Q: The target is tubulin-specific chaperone A: MDIIYKMEADNKRQLKIKSGVVKRITREHDSYQKEIQKDKDRIEKLRDNNGGEHAIRKQEEVLQETIQMIPNTKKRLQDALEDLCNFMKENDTDQEMISSEEWAESNRIVEQAREVFF

The starting minibinder is: NALDEIYEVFDEFFSELYDLLFFVKEGGEEVDAEEMLEKLDELEEKFLAFLEKTERFLKKNGLDSLRAFVQIFYEDFEETAEEIRELLKSQ

A model of the two together, with the target as the first chain:
Amino acid sequence: MDIIYKMEADNKRQLKIKSGVVKRITREHDSYQKEIQKDKDRIEKLRDNNGGEHAIRKQEEVLQETIQMIPNTKKRLQDALEDLCNFMKENDTDQEMISSEEWAESNRIVEQAREVFF
Amino acid sequence: NALDEIYEVFDEFFSELYDLLFFVKEGGEEVDAEEMLEKLDELEEKFLAFLEKTERFLKKNGLDSLRAFVQIFYEDFEETAEEIRELLKSQ
């Protein structure tokens, strides 16, 4: 009796762990994208105000460093998202799982993570 | 490499945090709120110390552009810790 409930609690915990990883990497990606836009805006302002060529070049180097973070972050996200989605597929006939708040949250996290790739 | 090891340590912190969360959510009358708050405080202290150490490591090694995950991990941990505290407060 207790074994079944303990296994279901462990599955909800595993779901939380896997969805937490996906959520955090998605937020990392979003932070880098916001930083990229800030860097582009700063470069535009420097050019509009006749900023020195050296200052523009330095800011462009910063922008490129941030852009270079995107491929690795996306790879980490893809791996984590596949792991989460595979786990959810293994449990998608378990009524206790699919009716849980953890499941609903995981679906929202999956949707947000998928937007990174469109 | 060192970044992979750092991510593994953070995964362990979150795993322990989630263990606490689910024990409190499902523990019923056996949950001792004072004991759980003490465990949470201890875990949080260790987590914040490692976060600070990680931030120093990133700065020292010219990896400051990776600092975004430090802030995100901090916020995620603290959000969950607050959830645990609210659950214990309602008992």

All structures and effects on binding here are computed rather than measured.

What's the verdict on D76L? In the binder's third helix, D76 forms salt bridges with target K23 and R24 and rests against that arginine.

A: Very unfavourable, with far weaker predicted binding. The mutant cannot be placed reliably on the target. Leucine probably fails because it offers no negative charge to those two basic residues.

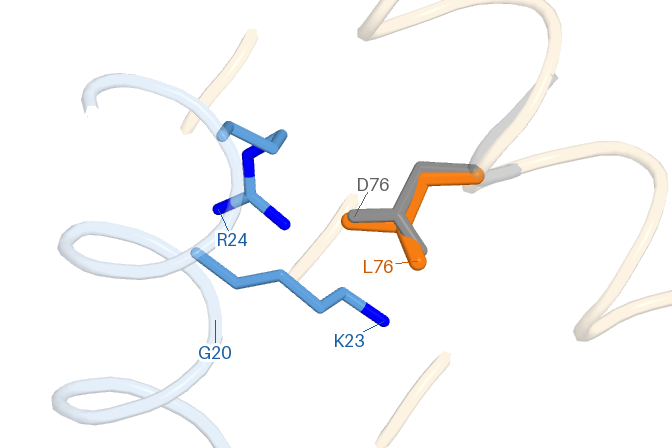
D76L is overlaid on the starting pose, with the old side chain gray, the new one orange and target G20, K23 and R24 blue. Only one of the repeated predictions is pictured each time, with dashes for its possible hydrogen bonds; the text goes by what most predictions agree on, which may be fewer bonds.

Q: Does F69N favour binding or disfavour it? F69, also in binder helix 3, lies against target E28.

A: Neither, the predictions suggest, so the starting design remains the parent, meaning the best design so far. Asparagine stays against E28 and adds a hydrogen bond to it, which may offset losing the ring.

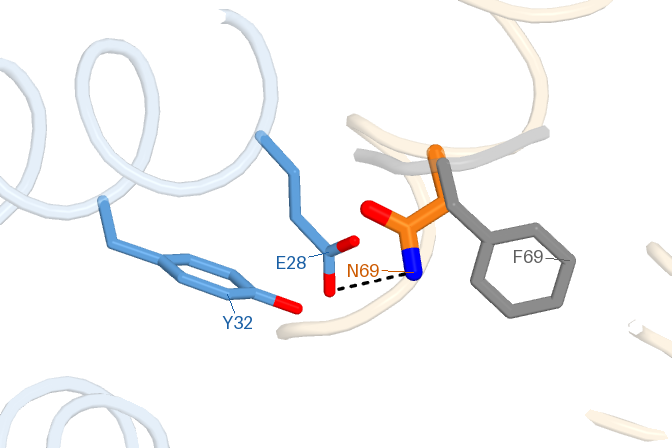
F69N is shown with target E28 and Y32.

Q: Binder I72, in helix 3, nestles among target R24, R27 and E28. True or false: I72D would cost some binding.

A: True, predicted binding drops. Aspartate keeps only the R27 contact, though binder D11 gains a salt bridge to target R24. Despite the surrounding charges, this spot may prefer a nonpolar group against the carbon stems of those side chains.

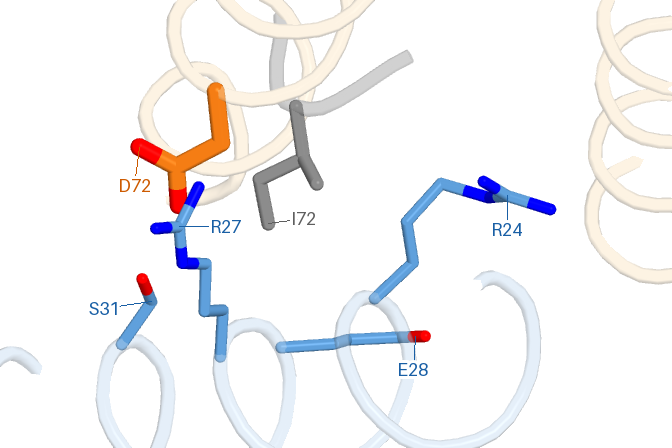
I72D is shown among target R24, R27, E28 and S31.

Q: What's the verdict on I72Y, which puts a ring among those same three residues?

A: Unfavourable, with weaker modelled binding. Tyrosine meets target R27 and S31 but leaves R24 and E28, and binder D76 stops resting against R24. New contacts from binder D11 to target R24 and binder S65 to target E35 don't compensate. The ring is probably too bulky to sit where isoleucine does.

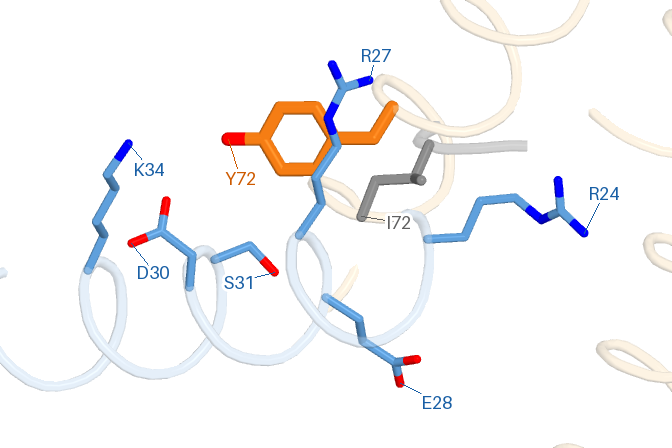
I72Y appears with nearby target residues, including R24, R27, E28 and S31.

Q: In binder helix 1, F14 leans on target R24. Does F14Y favour binding or disfavour it?

A: Neither, as modelled. Tyrosine leans on R24 too, so the added hydroxyl seems to contribute little.

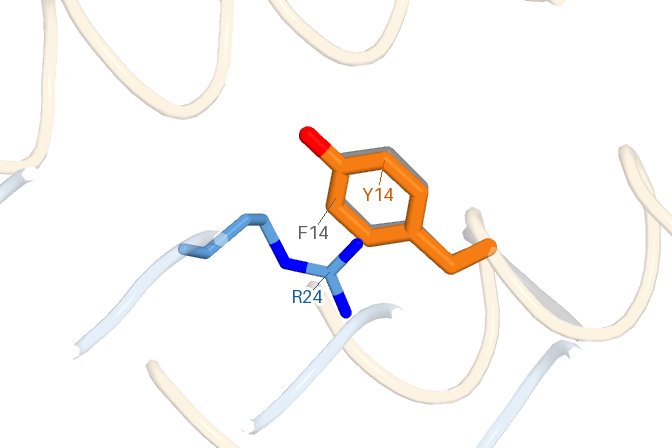
F14Y is shown beside target R24.

Q: True or false: F14V, removing that ring from beside target R24, would cost binding.

A: False; predicted binding is retained. Valine only grazes R24. Binder D11 and E75 gain salt bridges to target R24 and R27 respectively, while binder D76 loses its bridge to target K23. Either the ring matters little or these shifts make up for it.

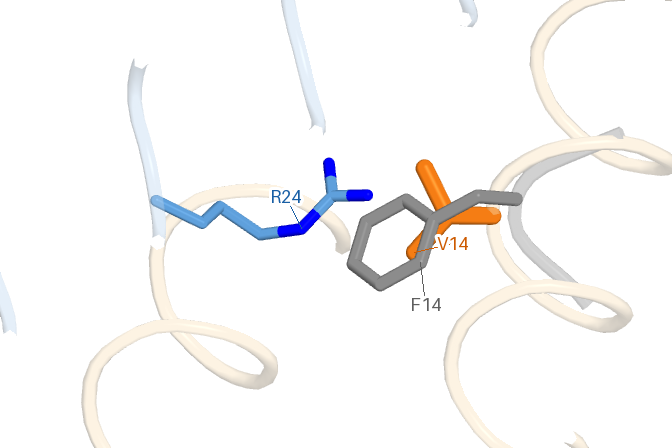
F14V is shown beside target R24.

Q: What's the verdict on D11E? In the parent, this helix 1 aspartate hardly reaches target V21 and R24.

A: Favourable: predicted binding improves, and this mutant becomes the parent. Glutamate settles against V21 and forms a salt bridge with R24. Its extra methylene probably brings the same charge within comfortable reach of the arginine.

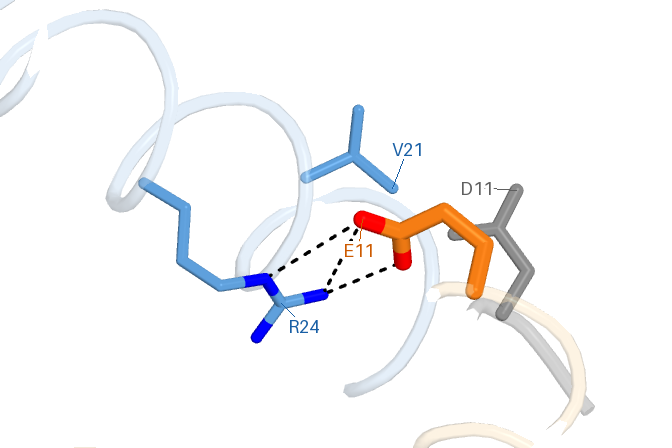
D11E is shown with target V21 and R24.

Q: Does F22Q+E26N favour binding or disfavour it? In binder helix 1, F22 lies against target K12, R13, K16 and E102, while binder E26 just brushes K12.

A: It strongly disfavours predicted binding. Q22 keeps only a faint contact with E102, and N26 has no lasting partner. Binder D76 also trades its bridge with target K23 for one with R27. Losing the ring's broad packing surface is the likely cause, though the two mutations aren't separated.

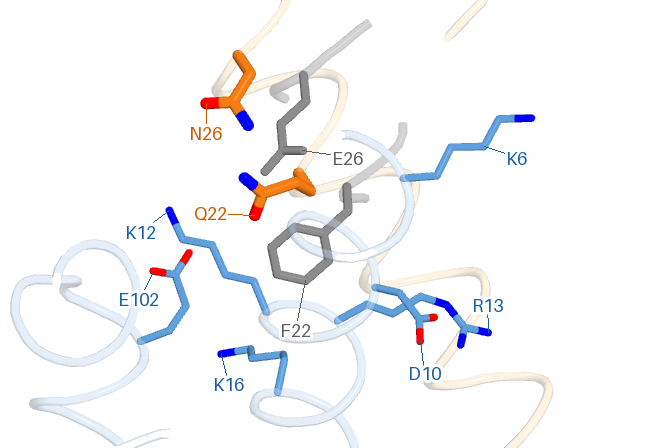
F22Q+E26N appears with target residues including K12, R13, K16 and E102.

Q: True or false: F69K, replacing the binder ring that lies against target E28, would cost binding.

A: True, the model loses binding. Lysine stays against E28 and forms a salt bridge with it, but also sits near the positive target R76, and binder Y7 loses its contact with that arginine. Since uncharged asparagine is tolerated here, repulsion is a likelier explanation than the missing ring.

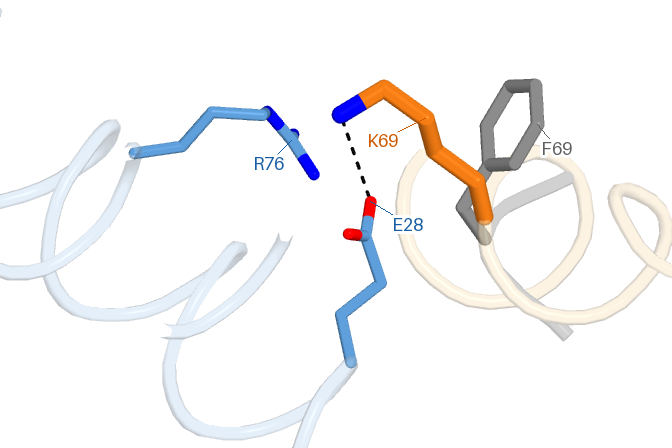
F69K is shown with target E28 and R76.

Q: What's the verdict on M36P? M36, in binder helix 2, has no consistent contact with the target.

A: Neutral. Predicted binding is essentially unchanged, and proline doesn't engage the target either. Proline can disrupt a helix, but any such cost is not apparent in this result.

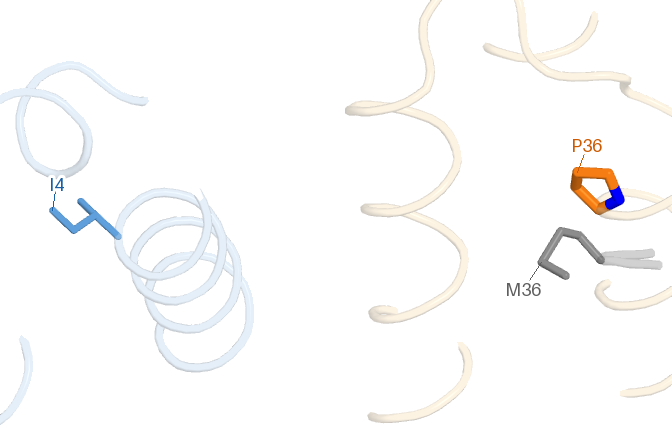
M36P is shown with target I4.

Q: Binder Y18, in helix 1, rests on target K16 and I17 and hydrogen-bonds to R24. Does Y18R favour binding or disfavour it?

A: It heavily disfavours it in the predictions, which give no dependable arrangement of the complex. Arginine probably sacrifices the ring's fit while bringing positive charge to an already basic surface.

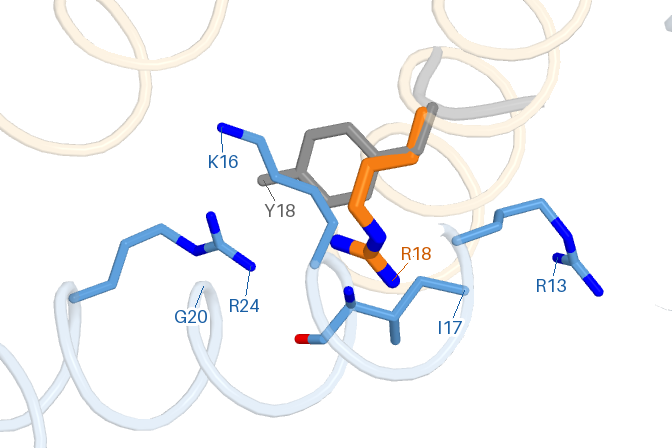
Y18R is overlaid on the parent's pose, with target R13, K16, I17, G20 and R24.

Q: True or false: Y18K, replacing that same tyrosine beside target K16, I17 and R24, would cost binding.

A: True, and the expected loss is large. Again the binder's placement is too uncertain to read contacts from. Two basic replacements failing alike suggests that charge is a problem, though both also remove the ring and its hydroxyl.

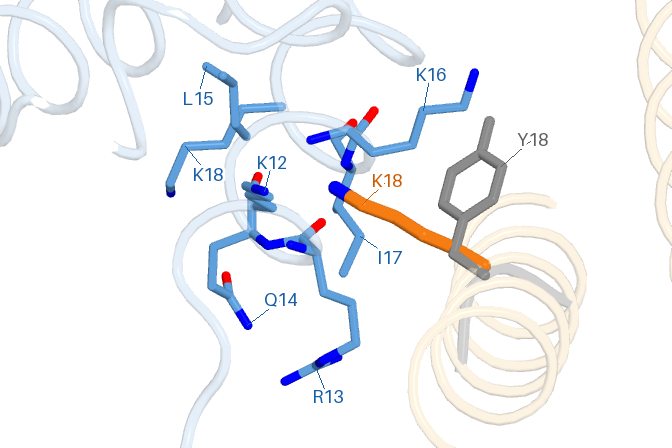
Y18K is overlaid on the parent's pose, alongside target residues K12 through K18.

Q: What's the verdict on E42G? This glutamate in binder helix 2 has no regular partner on the target.

A: Neutral, with computed binding about the same. Glycine finds no partner either, which fits a position outside the interface.

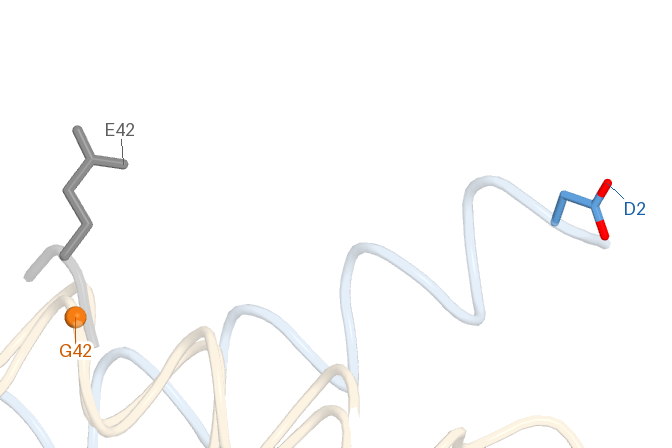
E42G is shown with target D2.

Q: Does L20F favour binding or disfavour it? L20 sits in binder helix 1 without any sustained target contact.

A: Neither, it seems from the model. Phenylalanine reaches target I4, and binder E26 gains a salt bridge with target R13. The contacts don't explain why these additions bring no benefit, and the parent still carries only D11E.

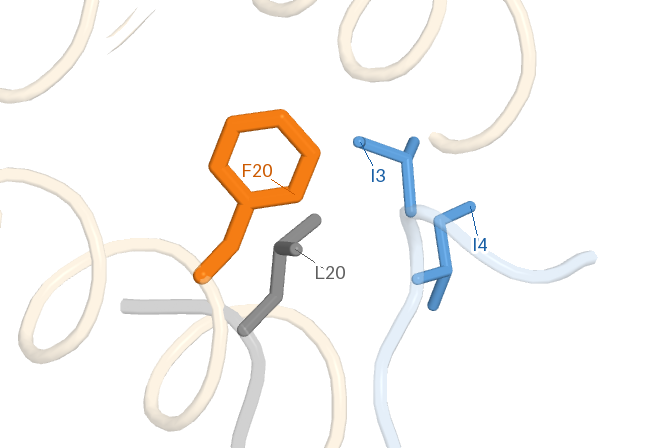
L20F is shown with target I3 and I4.

Q: True or false: I72V, shortening the binder side chain that sits among target R24, R27 and E28, would cost binding.

A: False; it gains predicted binding, and I72V joins D11E in the parent. Valine keeps all three contacts, so they alone don't account for the gain. Taken with the aspartate and tyrosine results, it suggests a tight spot that suits a compact, nonpolar side chain.

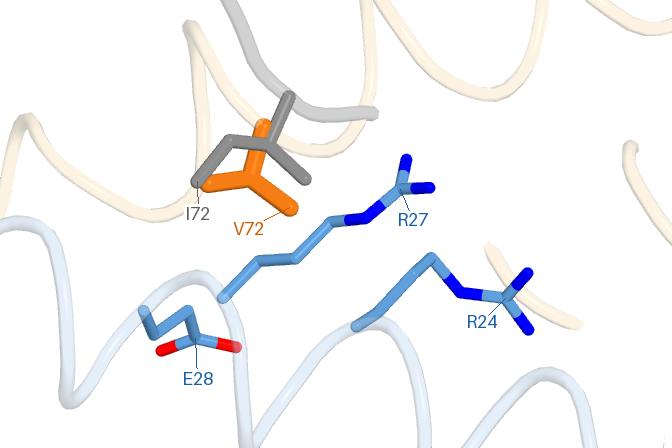
I72V is shown among target R24, R27 and E28.

Q: What's the verdict on S65G? In the binder loop before helix 3, S65 makes a backbone hydrogen bond with target Y32.

A: Neutral. Modelled binding hardly moves. Glycine has only a marginal contact with Y32, so that particular hydrogen bond appears dispensable.

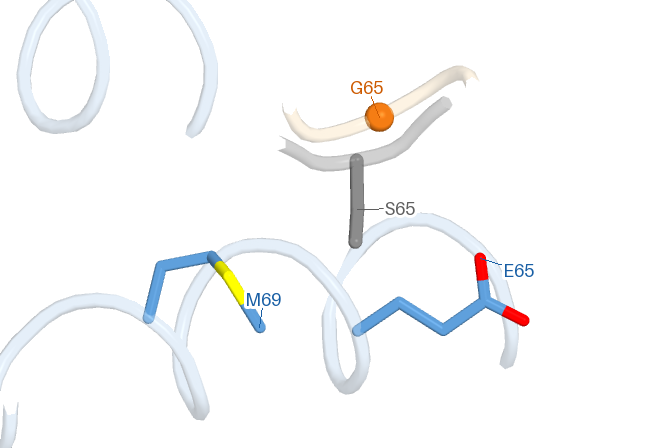
S65G in the binder is shown with target E65 and M69.

Q: Does S15W+F22K favour binding or disfavour it? In helix 1, binder S15 skims target R13 and I17, and binder F22 spans target K12, R13, K16 and E102.

A: Disfavours it, by prediction. Tryptophan lies against I17, but K22 holds no stable contact, and binder K25 loses its salt bridge to target E102. Neither mutation is isolated, yet both mutants lacking F22 fare worse, which points to the ring. Lysine may also be repelled by the basic patch.

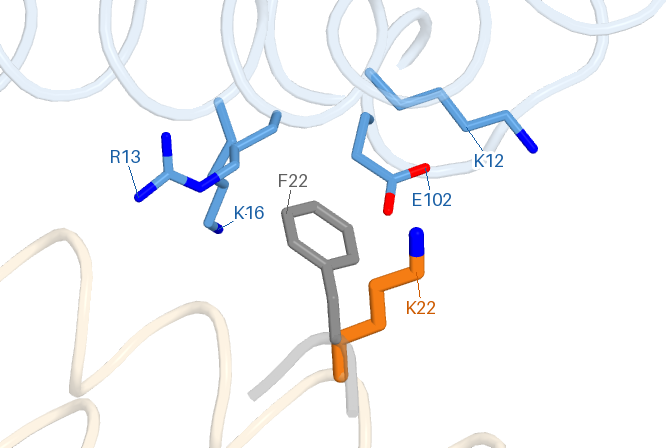
The F22K mutation is shown with target K12, R13, K16 and E102.

Q: True or false: E26Y would cost binding. In the current parent, this helix 1 glutamate has no persistent target contact.

A: False; expected binding holds about level, and the parent stays as it is. Tyrosine lightly brushes target Y5, K12 and E102, perhaps too loosely to help. Binder Y7 gains a hydrogen bond to target E28, while binder S65 exchanges its backbone bond with target Y32 for a hydrogen bond to target E65.

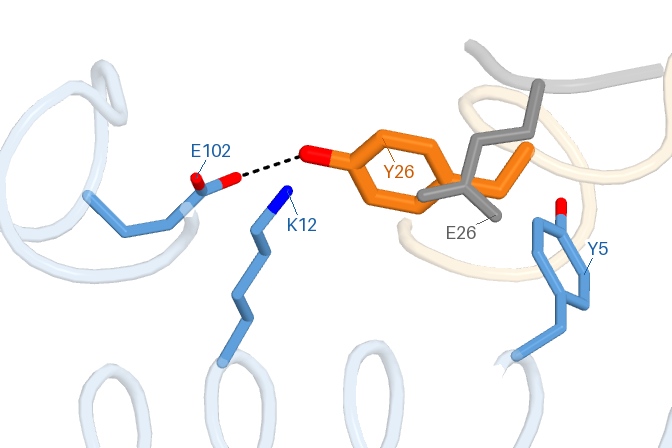
E26Y is shown with target Y5, K12 and E102.

Q: What's the verdict on E26Y+L66K? Binder E26 lacks a firm partner, while L66, in the binder's loop, rests on target M69 and makes a backbone hydrogen bond with target Y32.

A: Favourable: predicted binding improves, and both mutations enter the parent. Y26 now lies against target Y5, makes a backbone hydrogen bond with it and hydrogen-bonds to target E102. K66 keeps the M69 contact, presumably through its carbon chain, but loses the bond to Y32. Binder Y7 again hydrogen-bonds to target E28.

Since E26Y alone is neutral, L66K seems to matter in this pairing. Whether it would help by itself is unknown, and the contacts don't show why Y26 sits more snugly alongside it.

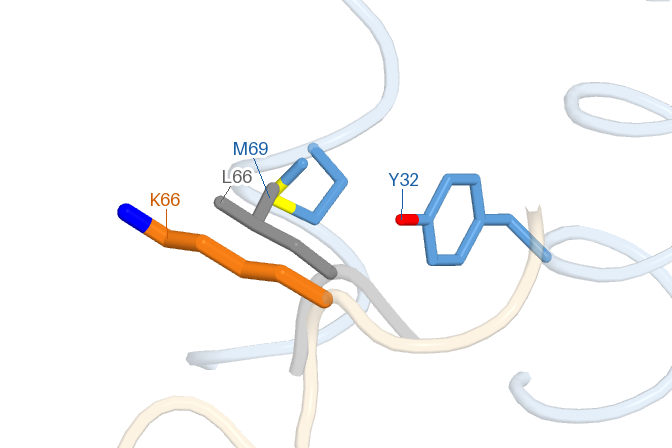
The L66K mutation is shown with target Y32 and M69.

Q: Which design comes out best overall?

A: The one carrying D11E+E26Y+L66K+I72V, which has a confidently modelled interface and is predicted to bind far better than the start. Its sequence is: NALDEIYEVFEEFFSELYDLLFFVKYGGEEVDAEEMLEKLDELEEKFLAFLEKTERFLKKNGLDSKRAFVQVFYEDFEETAEEIRELLKSQ

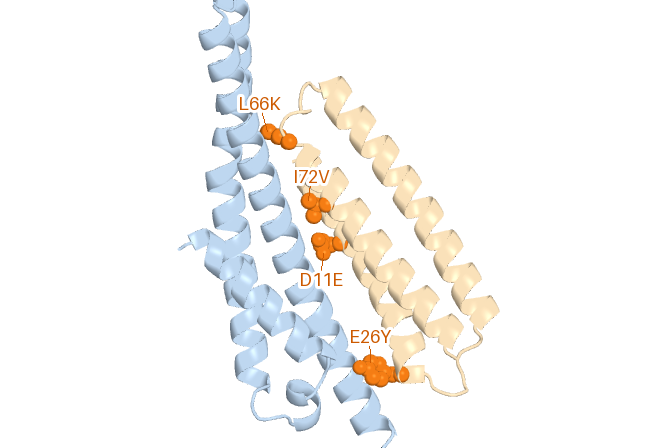
The whole final complex shows the target in pale blue and the binder in pale orange, with the side chains of D11E+E26Y+L66K+I72V as orange spheres.

Q: What does this target want from a binder?

A: The predictions favour acidic and nonpolar side chains on helices 1 and 3, set against a largely basic surface centred on target R24. Binder E11 and D76 form salt bridges with that arginine, Y18 hydrogen-bonds to it, and F14, V72 and F73 gather around it. Further bridges link binder D19, D76 and E79 to target R13, K23 and R27 respectively, and binder K25 to target E101 and E102.

The clearest predicted preferences in the binder are an acid at 76, tyrosine at 18, the longer acid at 11, a small nonpolar side chain at 72 and probably the ring at 22. Y26 and K66 are favoured as a pair. Positions 14 and 65 tolerate the changes tried, as does 69 with asparagine, while those at 20, 36 and 42 gain nothing.

The predictions argue against removing the charge at 76, putting an acid or a bulky ring at 72, and adding positive charge at 18, 69 or probably 22, where the target's own lysines and arginines lie close by.